Side-chain swaps in a minibinder against a cyanobacterial protein

The target was a nucleotidyltransferase domain-containing protein from Cyanobacteriota.

Target sequence: MESSAPCPGHERETRSADRRPSRSSAPLEAIPGLPAEASRRLLKVLAAEPAVRQVWLYGSRAMGRQRHGSDIDLTLVGKELTGESLLRLMESIDDLLLPWSVDLSLHAQLDAEVRTHVERVGRRLVLPDR

Starting sequence of the 75-residue minibinder: NELFELYLADREEFKEARKIIEDNGYLSDEFKQYQKDTMKELRKNPDDEEIQVALYGEMLDRAEALVKEVEAAKQ

The predicted pose of the binder on its target:
């Protein structure tokens, strides 16, 4: 369904912008469809890990097609991120006890199709100061 | 929106209780599994306010009961 369409197809919606469409998009201050406080708590957890340099939202919420219970699809950018960093972050996010599932990945480890999807529809999230 | 804020308060209280339980050796694998199963049920019912309130409240109640056991044992 549209709420979990990680690869909805090649970049069909912005033909003339397929070179760098996301550079002109302003970063999001909150995750679409979440209460502001939920977004704040989630982003604070991510920002507390020094290796996280950027957080990108993709999937249904990035495309504005989320349902109330849609997953939160996030990928992390940072040259020093490791699998151990990811595990620590997943545990910290689990401790938030949010009523939504968070799908967390390392951008550097995405396969090419998923990476292209993130480049096409991804929205960068504003991280709070550490 | 109000319901989200309500369960956030219970969640914060639950985290505090769970830390006390864990720091004192009372956090069992059975409790961890209960927590995981309960969160799965919560996420299957995102629009059911009664289920959300009941399940977050139950988690908190169970954790607080264990905190009382920890406190009693520190006599």
């Amino acid at each position: 369904m549209e709420s979990s369409a990680p690869c909805p197809g090649h970049e069909r919606e912005t033909r003339s912008a397929d070179r760098r469409p996301s550079r002109s998009s302003a970063p999001l201050e909150a995750i679409p469809g979440l209460p502001a406080e939920a977004s704040r708590r989630l982003l604070k957890v991510l920002a507390a890990e020094p290796a996280v340099r950027q957080v990108w939202l993709y999937g249904s919420r990035a495309m504005g097609r989320q349902r109330h219970g849609s997953d939160i699809d996030l990928t992390l950018v940072g040259k020093e991120l490791t699998g151990e960093s990811l595990l620590r972050l997943m545990e910290s996010i689990d401790d938030l006890l949010l009523p939504w599932s968070v799908d967390l990945s390392l951008h550097a480890q995405l396969d090419a199709e998923v990476r292209t999807h993130v480049e096409r529809v991804g929205r960068r999230l504003v991280l709070p100061d550490r | 929106n109000e319901l989200f804020e309500l369960y956030l308060a219970d969640r914060e209280e639950f985290k505090e209780a769970r830390k006390i339980i864990e720091d004192n050796g009372y956090l069992s694998d059975e409790f961890k599994q209960y927590q995981k199963d309960t969160m799965k049920e919560l996420r299957k019912n995102p629009d059911d306010e009664e289920i959300q309130v009941a399940l977050y409240g139950e988690m908190l109640d169970r954790a607080e009961a264990l905190v009382k056991e920890v406190e009693a044992a520190k006599q």

All structures and binding effects described here were computed, and only experiments could confirm them.

The first mutant, Y7I, was predicted to bind worse than the starting design. Tyr7, in the binder's first helix, had rested against target Pro99, whereas the mutant could not be placed reliably on the target. Aromatic rings stack well on proline, and the shorter, branched isoleucine probably made a poor substitute. The starting design remained the parent sequence.

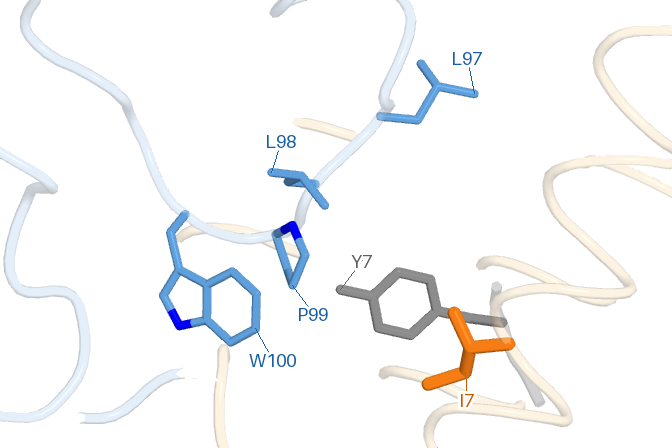
Y7I is shown near target Leu97, Leu98, Pro99 and Trp100, with the old side chain gray, the new one orange and the target's residues blue. Each close-up shows one of several predicted models, with close polar atoms joined by dashes; the text counts only contacts that most of the models share.

Introduced into the parent sequence, P46G improved predicted binding. Pro46, in a binder loop, had lain against target Gly69, while glycine only grazed that residue and its neighbor His68. Binder Asp47 gave up its contacts with His68 and hydrogen-bonded to the Gly69 backbone, binder Glu49 gained a hydrogen bond to His68, and binder Leu42 met target Pro99. Glycine's flexibility may have let the loop settle differently. This mutant became the parent sequence.

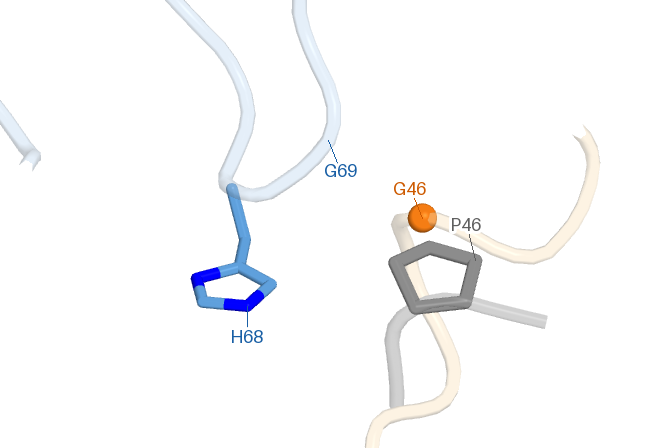
P46G is shown beside target His68 and Gly69.

The computed effect of E49N on binding was strongly unfavorable. Glu49, in the binder's third helix, had both touched and hydrogen-bonded to target His68. Asparagine is shorter and uncharged and may have failed to reach the histidine, although the mutant gave no trustworthy complex in which to check. The swap was dropped.

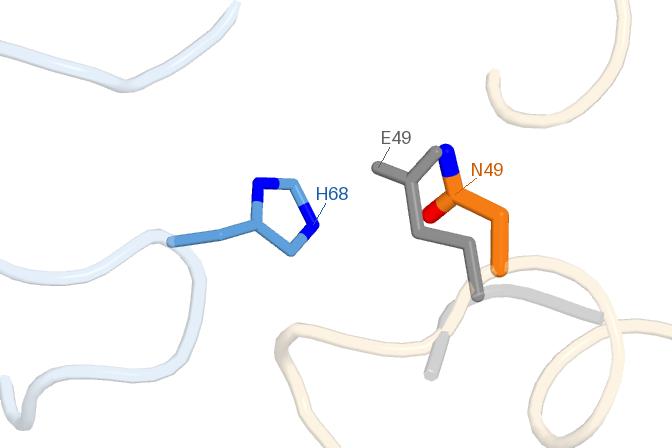
E49N is laid onto the earlier design's pose, next to target His68.

With G46R in place, the target was predicted to be held far more weakly than by the parent sequence. Binder Gly46 had skimmed target His68 and Gly69, and with arginine the binding mode became uncertain. A long, charged side chain plausibly suited this close approach of two loops poorly. Glycine stayed.

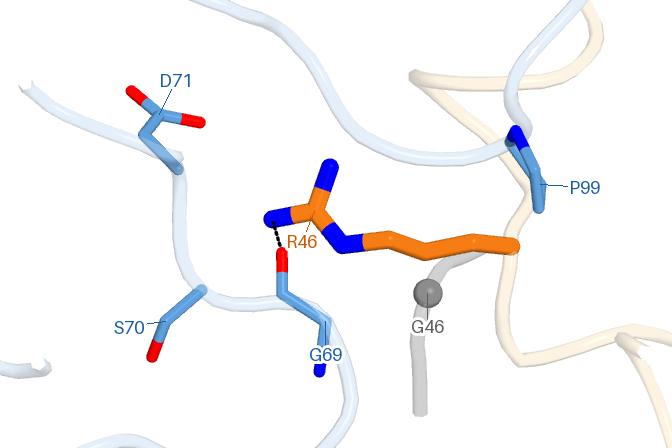
G46R is shown with target Gly69, Ser70, Asp71 and Pro99.

For Q35L, the verdict was a loss of predicted affinity. Gln35, in the binder's second helix, had only brushed target Leu97, yet the mutant had no dependable placement on the target. So slight a contact did not explain the loss. Glutamine was retained.

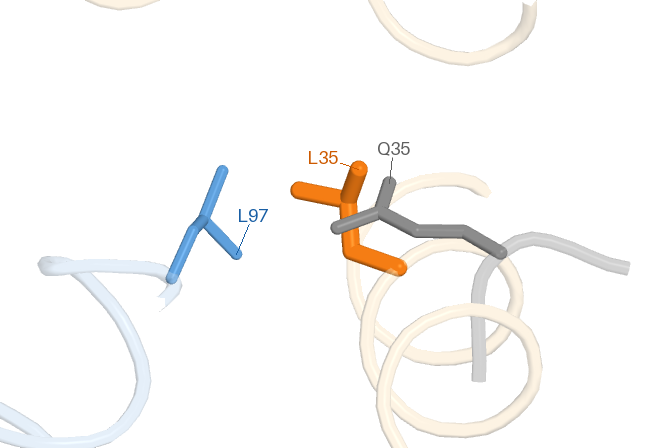
Q35L is shown near target Leu97.

The E64K mutant was classed as about neutral for predicted affinity. Neither glutamate nor lysine at this site in the binder's third helix made lasting contact with the target, which probably explained the tolerance of a charge reversal. The hydrogen bond from binder Asp47 to target Gly69 disappeared without evident cost. The parent sequence was unchanged.

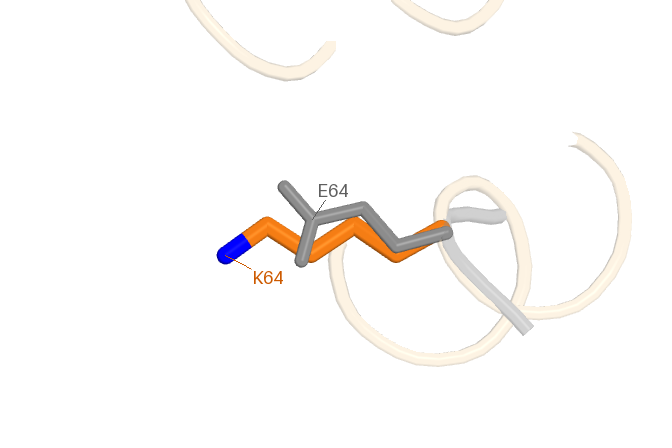
E64K is shown with no target residue close enough to be drawn.

On Y56M, the prediction was far better binding. Tyr56, in the binder's third helix, had pressed against target Leu97, whereas methionine hardly reached it, and no new contact accounted for the gain. A slimmer, more flexible side chain may have eased crowding, but that was conjecture. Y56M joined P46G in the parent sequence.

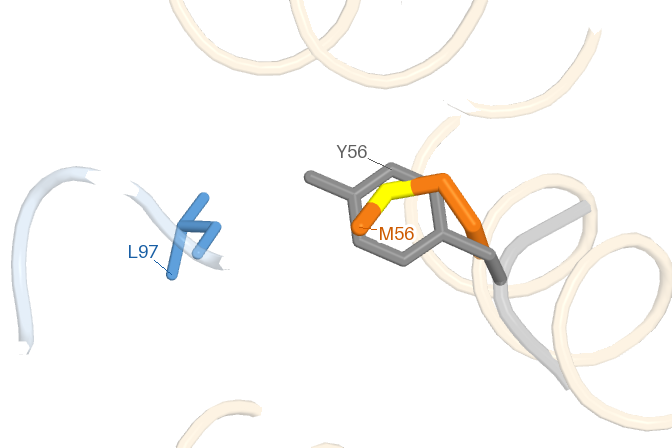
Y56M is shown beside target Leu97.

Swapped into this parent sequence, G46H impaired modelled binding. Histidine lay against target Gly69 more fully than glycine had, but binder Asp47 lost its hydrogen bond to that residue's backbone. Because E64K had shed the same bond harmlessly, its loss was unlikely to be the whole cause. Proline, arginine and histidine had all trailed glycine, suggesting that the loop benefited from small size or backbone freedom. Gly46 was kept.

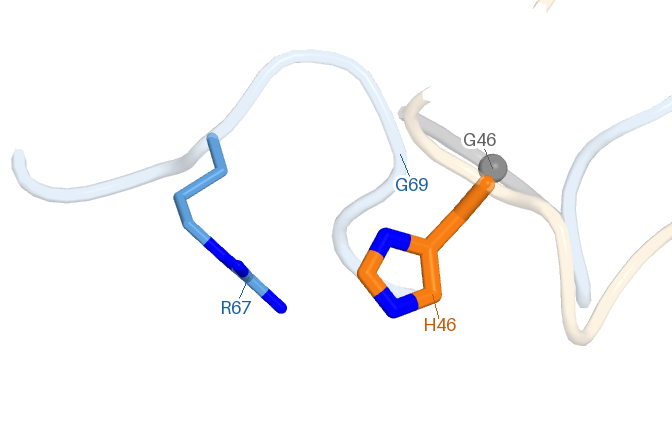
G46H is shown with target Arg67 and Gly69.

Y7S had a strongly unfavorable effect on predicted binding. By this stage binder Tyr7 both covered target Pro99 and hydrogen-bonded to the backbone of target Leu97, and serine sustained neither contact. Binder Lys15 also lost its hydrogen bond to the backbone of target Asp95, and binder Arg43 its salt bridge to target Asp94. Removing the ring thus seemed to loosen the wider interface, and the swap was discarded.

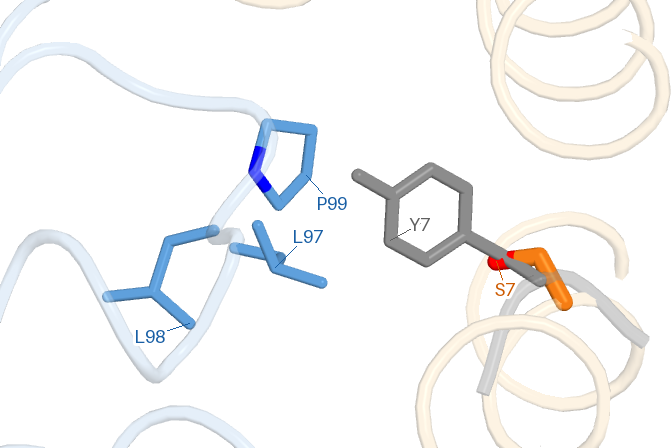
Y7S is shown near target Leu97, Leu98 and Pro99.

With L42I in place, the binder was expected to engage the target better than the parent sequence did. Both side chains, projecting from the binder's second helix, sat against target Pro99, so the contacts did not distinguish them. Isoleucine branches closer to the backbone and may have fitted the proline more snugly. The swap was carried forward.

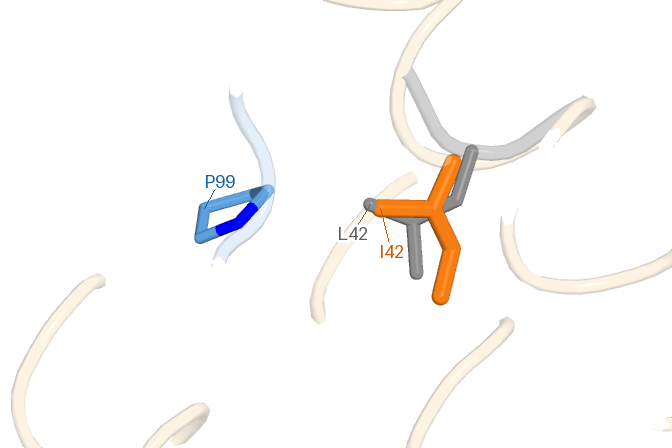
L42I is shown beside target Pro99.

The computed verdict on Q52R was a loss of affinity. Gln52, in the binder's third helix, had hydrogen-bonded to the backbone of target Pro99, while arginine merely leaned on that residue. The longer, charged side chain may have been unable to align with the same backbone group. Gln52 remained.

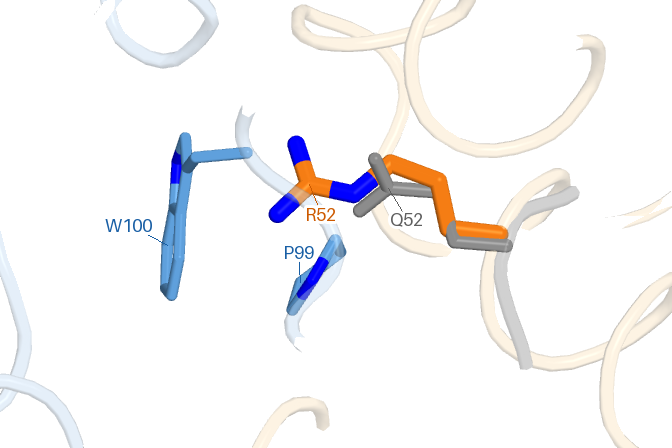
Q52R is shown with target Pro99 and Trp100.

The prediction classed F14Y as roughly affinity-neutral. From the binder's first helix, either ring contacted target Leu97, and the added hydroxyl apparently neither helped nor interfered. The parent sequence kept Phe14.

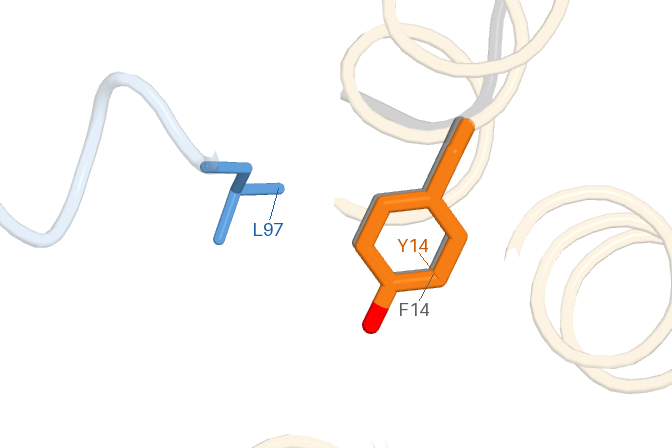
F14Y is shown next to target Leu97.

For M39F, the call was far worse predicted binding. Met39, in the binder's second helix, had nestled against target Leu97, and phenylalanine touched the same residue, so the contacts alone left the drop unexplained. A rigid ring may have been too bulky for a space that flexible methionine could fill. Methionine was retained.

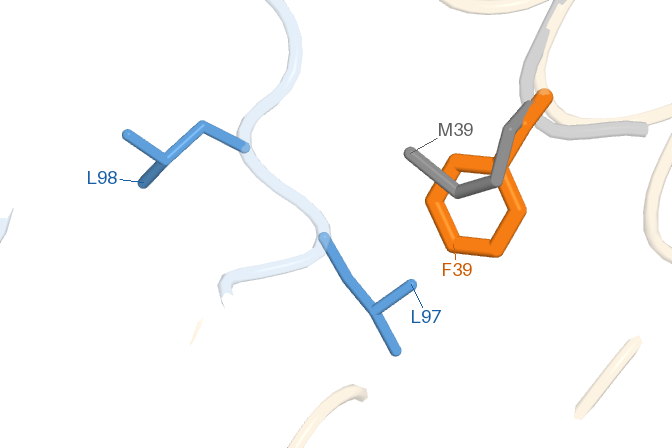
M39F is shown with target Leu97 and Leu98.

Placed in the parent sequence, E49V weakened predicted binding. Binder Glu49 now rested on target His68 without its earlier hydrogen bond, and valine preserved that contact. Since asparagine had also fared poorly, glutamate's length or negative charge probably mattered near the histidine. The swap was not kept.

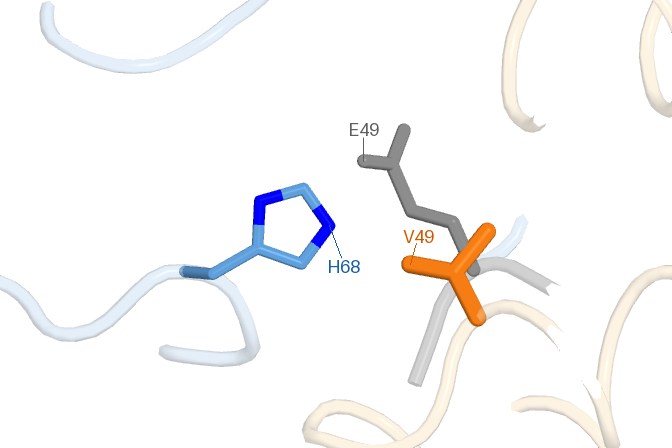
E49V is shown beside target His68.

The modelled effect of Y7F on binding was unfavorable. Phenylalanine kept the ring contact with target Pro99 but, lacking a hydroxyl, lost the hydrogen bond to the backbone of target Leu97. Together with the isoleucine and serine mutants, this suggested that both ring and hydroxyl contributed. Binder Tyr7 stayed.

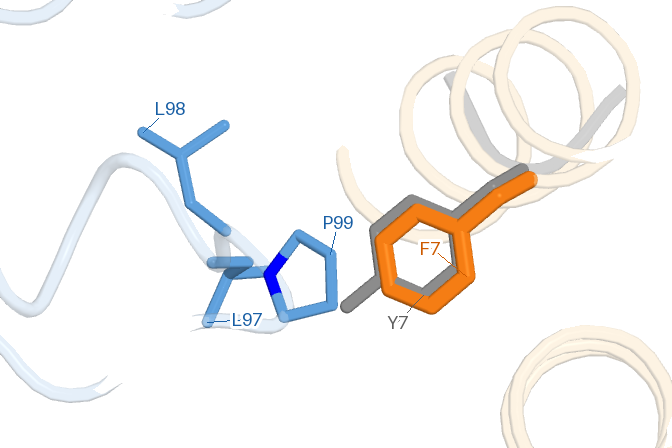
Y7F is shown near target Leu97, Leu98 and Pro99.

With R11V+E12D in place, the target was predicted to be bound better than by the parent sequence. In the binder's first helix, Arg11 had hydrogen-bonded to the backbone of target Leu96 but sat close to the likewise positive target Arg41. Valine removed both the bond and the charge while still touching target Leu97, and Asp12 kept the salt bridge that Glu12 had made with Arg41. Elsewhere, binder Lys15 came against target Leu96 and binder Arg18 paired with target Asp95, while binder Gln52 lost its hydrogen bond to target Pro99. Relief of repulsion was a plausible cause, but neither swap was tested alone, so neither could take the credit. Both were kept.

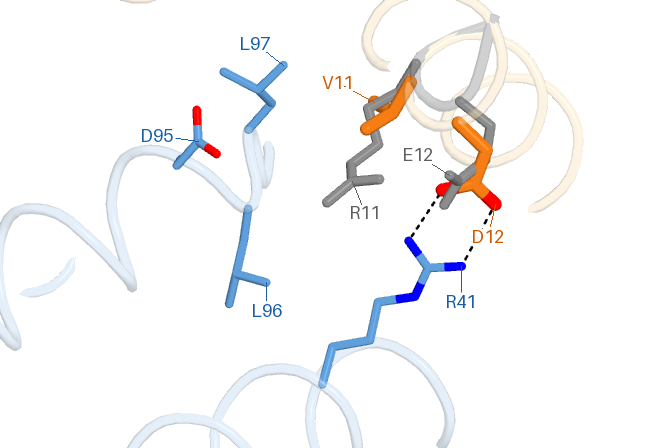
R11V+E12D is shown with target Arg41, Asp95, Leu96 and Leu97.

The best design overall therefore carried R11V+E12D+L42I+P46G+Y56M. It was predicted to bind far better than the starting design, and its interface was modelled with confidence.

Final sequence: NELFELYLADVDEFKEARKIIEDNGYLSDEFKQYQKDTMKEIRKNGDDEEIQVALMGEMLDRAEALVKEVEAAKQ

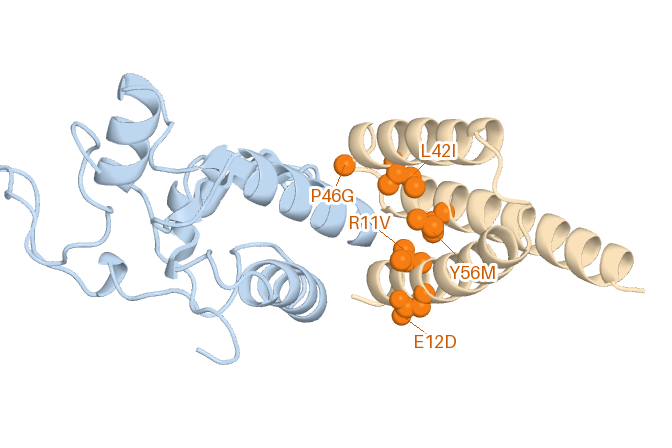
The whole final complex is shown with the target pale blue, the binder pale orange and the side chains that differ from the start as orange spheres.

The predictions favored a binder that enclosed the target's hydrophobic loop from Leu97 to Trp100. Binder Val11, Phe14, Lys15 and Met39 gathered around target Leu97, while binder Phe4, Tyr7 and Ile42 covered target Pro99, with Phe4 also reaching target Pro35, Ala38 and Trp100. Among the binder residues compared, the preferences were tyrosine at 7, isoleucine at 42, either phenylalanine or tyrosine at 14, and flexible methionine over an aromatic ring at 39 and 56.

Around that core, the favored design matched charges, pairing binder Asp12, Arg18 and Arg43 with target Arg41, Asp95 and Asp94, respectively. Binder Tyr7, Lys15, Arg43 and Asp47 hydrogen-bonded to the target's backbone, and target His68 and Gly69 were best met by glycine at binder position 46 and glutamate at 49. The predictions argued against trimming binder Tyr7, adding bulk at 39 or 46, shortening and neutralizing Glu49, or replacing the glutamines at 35 and 52 with leucine and arginine, and more tentatively against placing a positive charge beside target Arg41.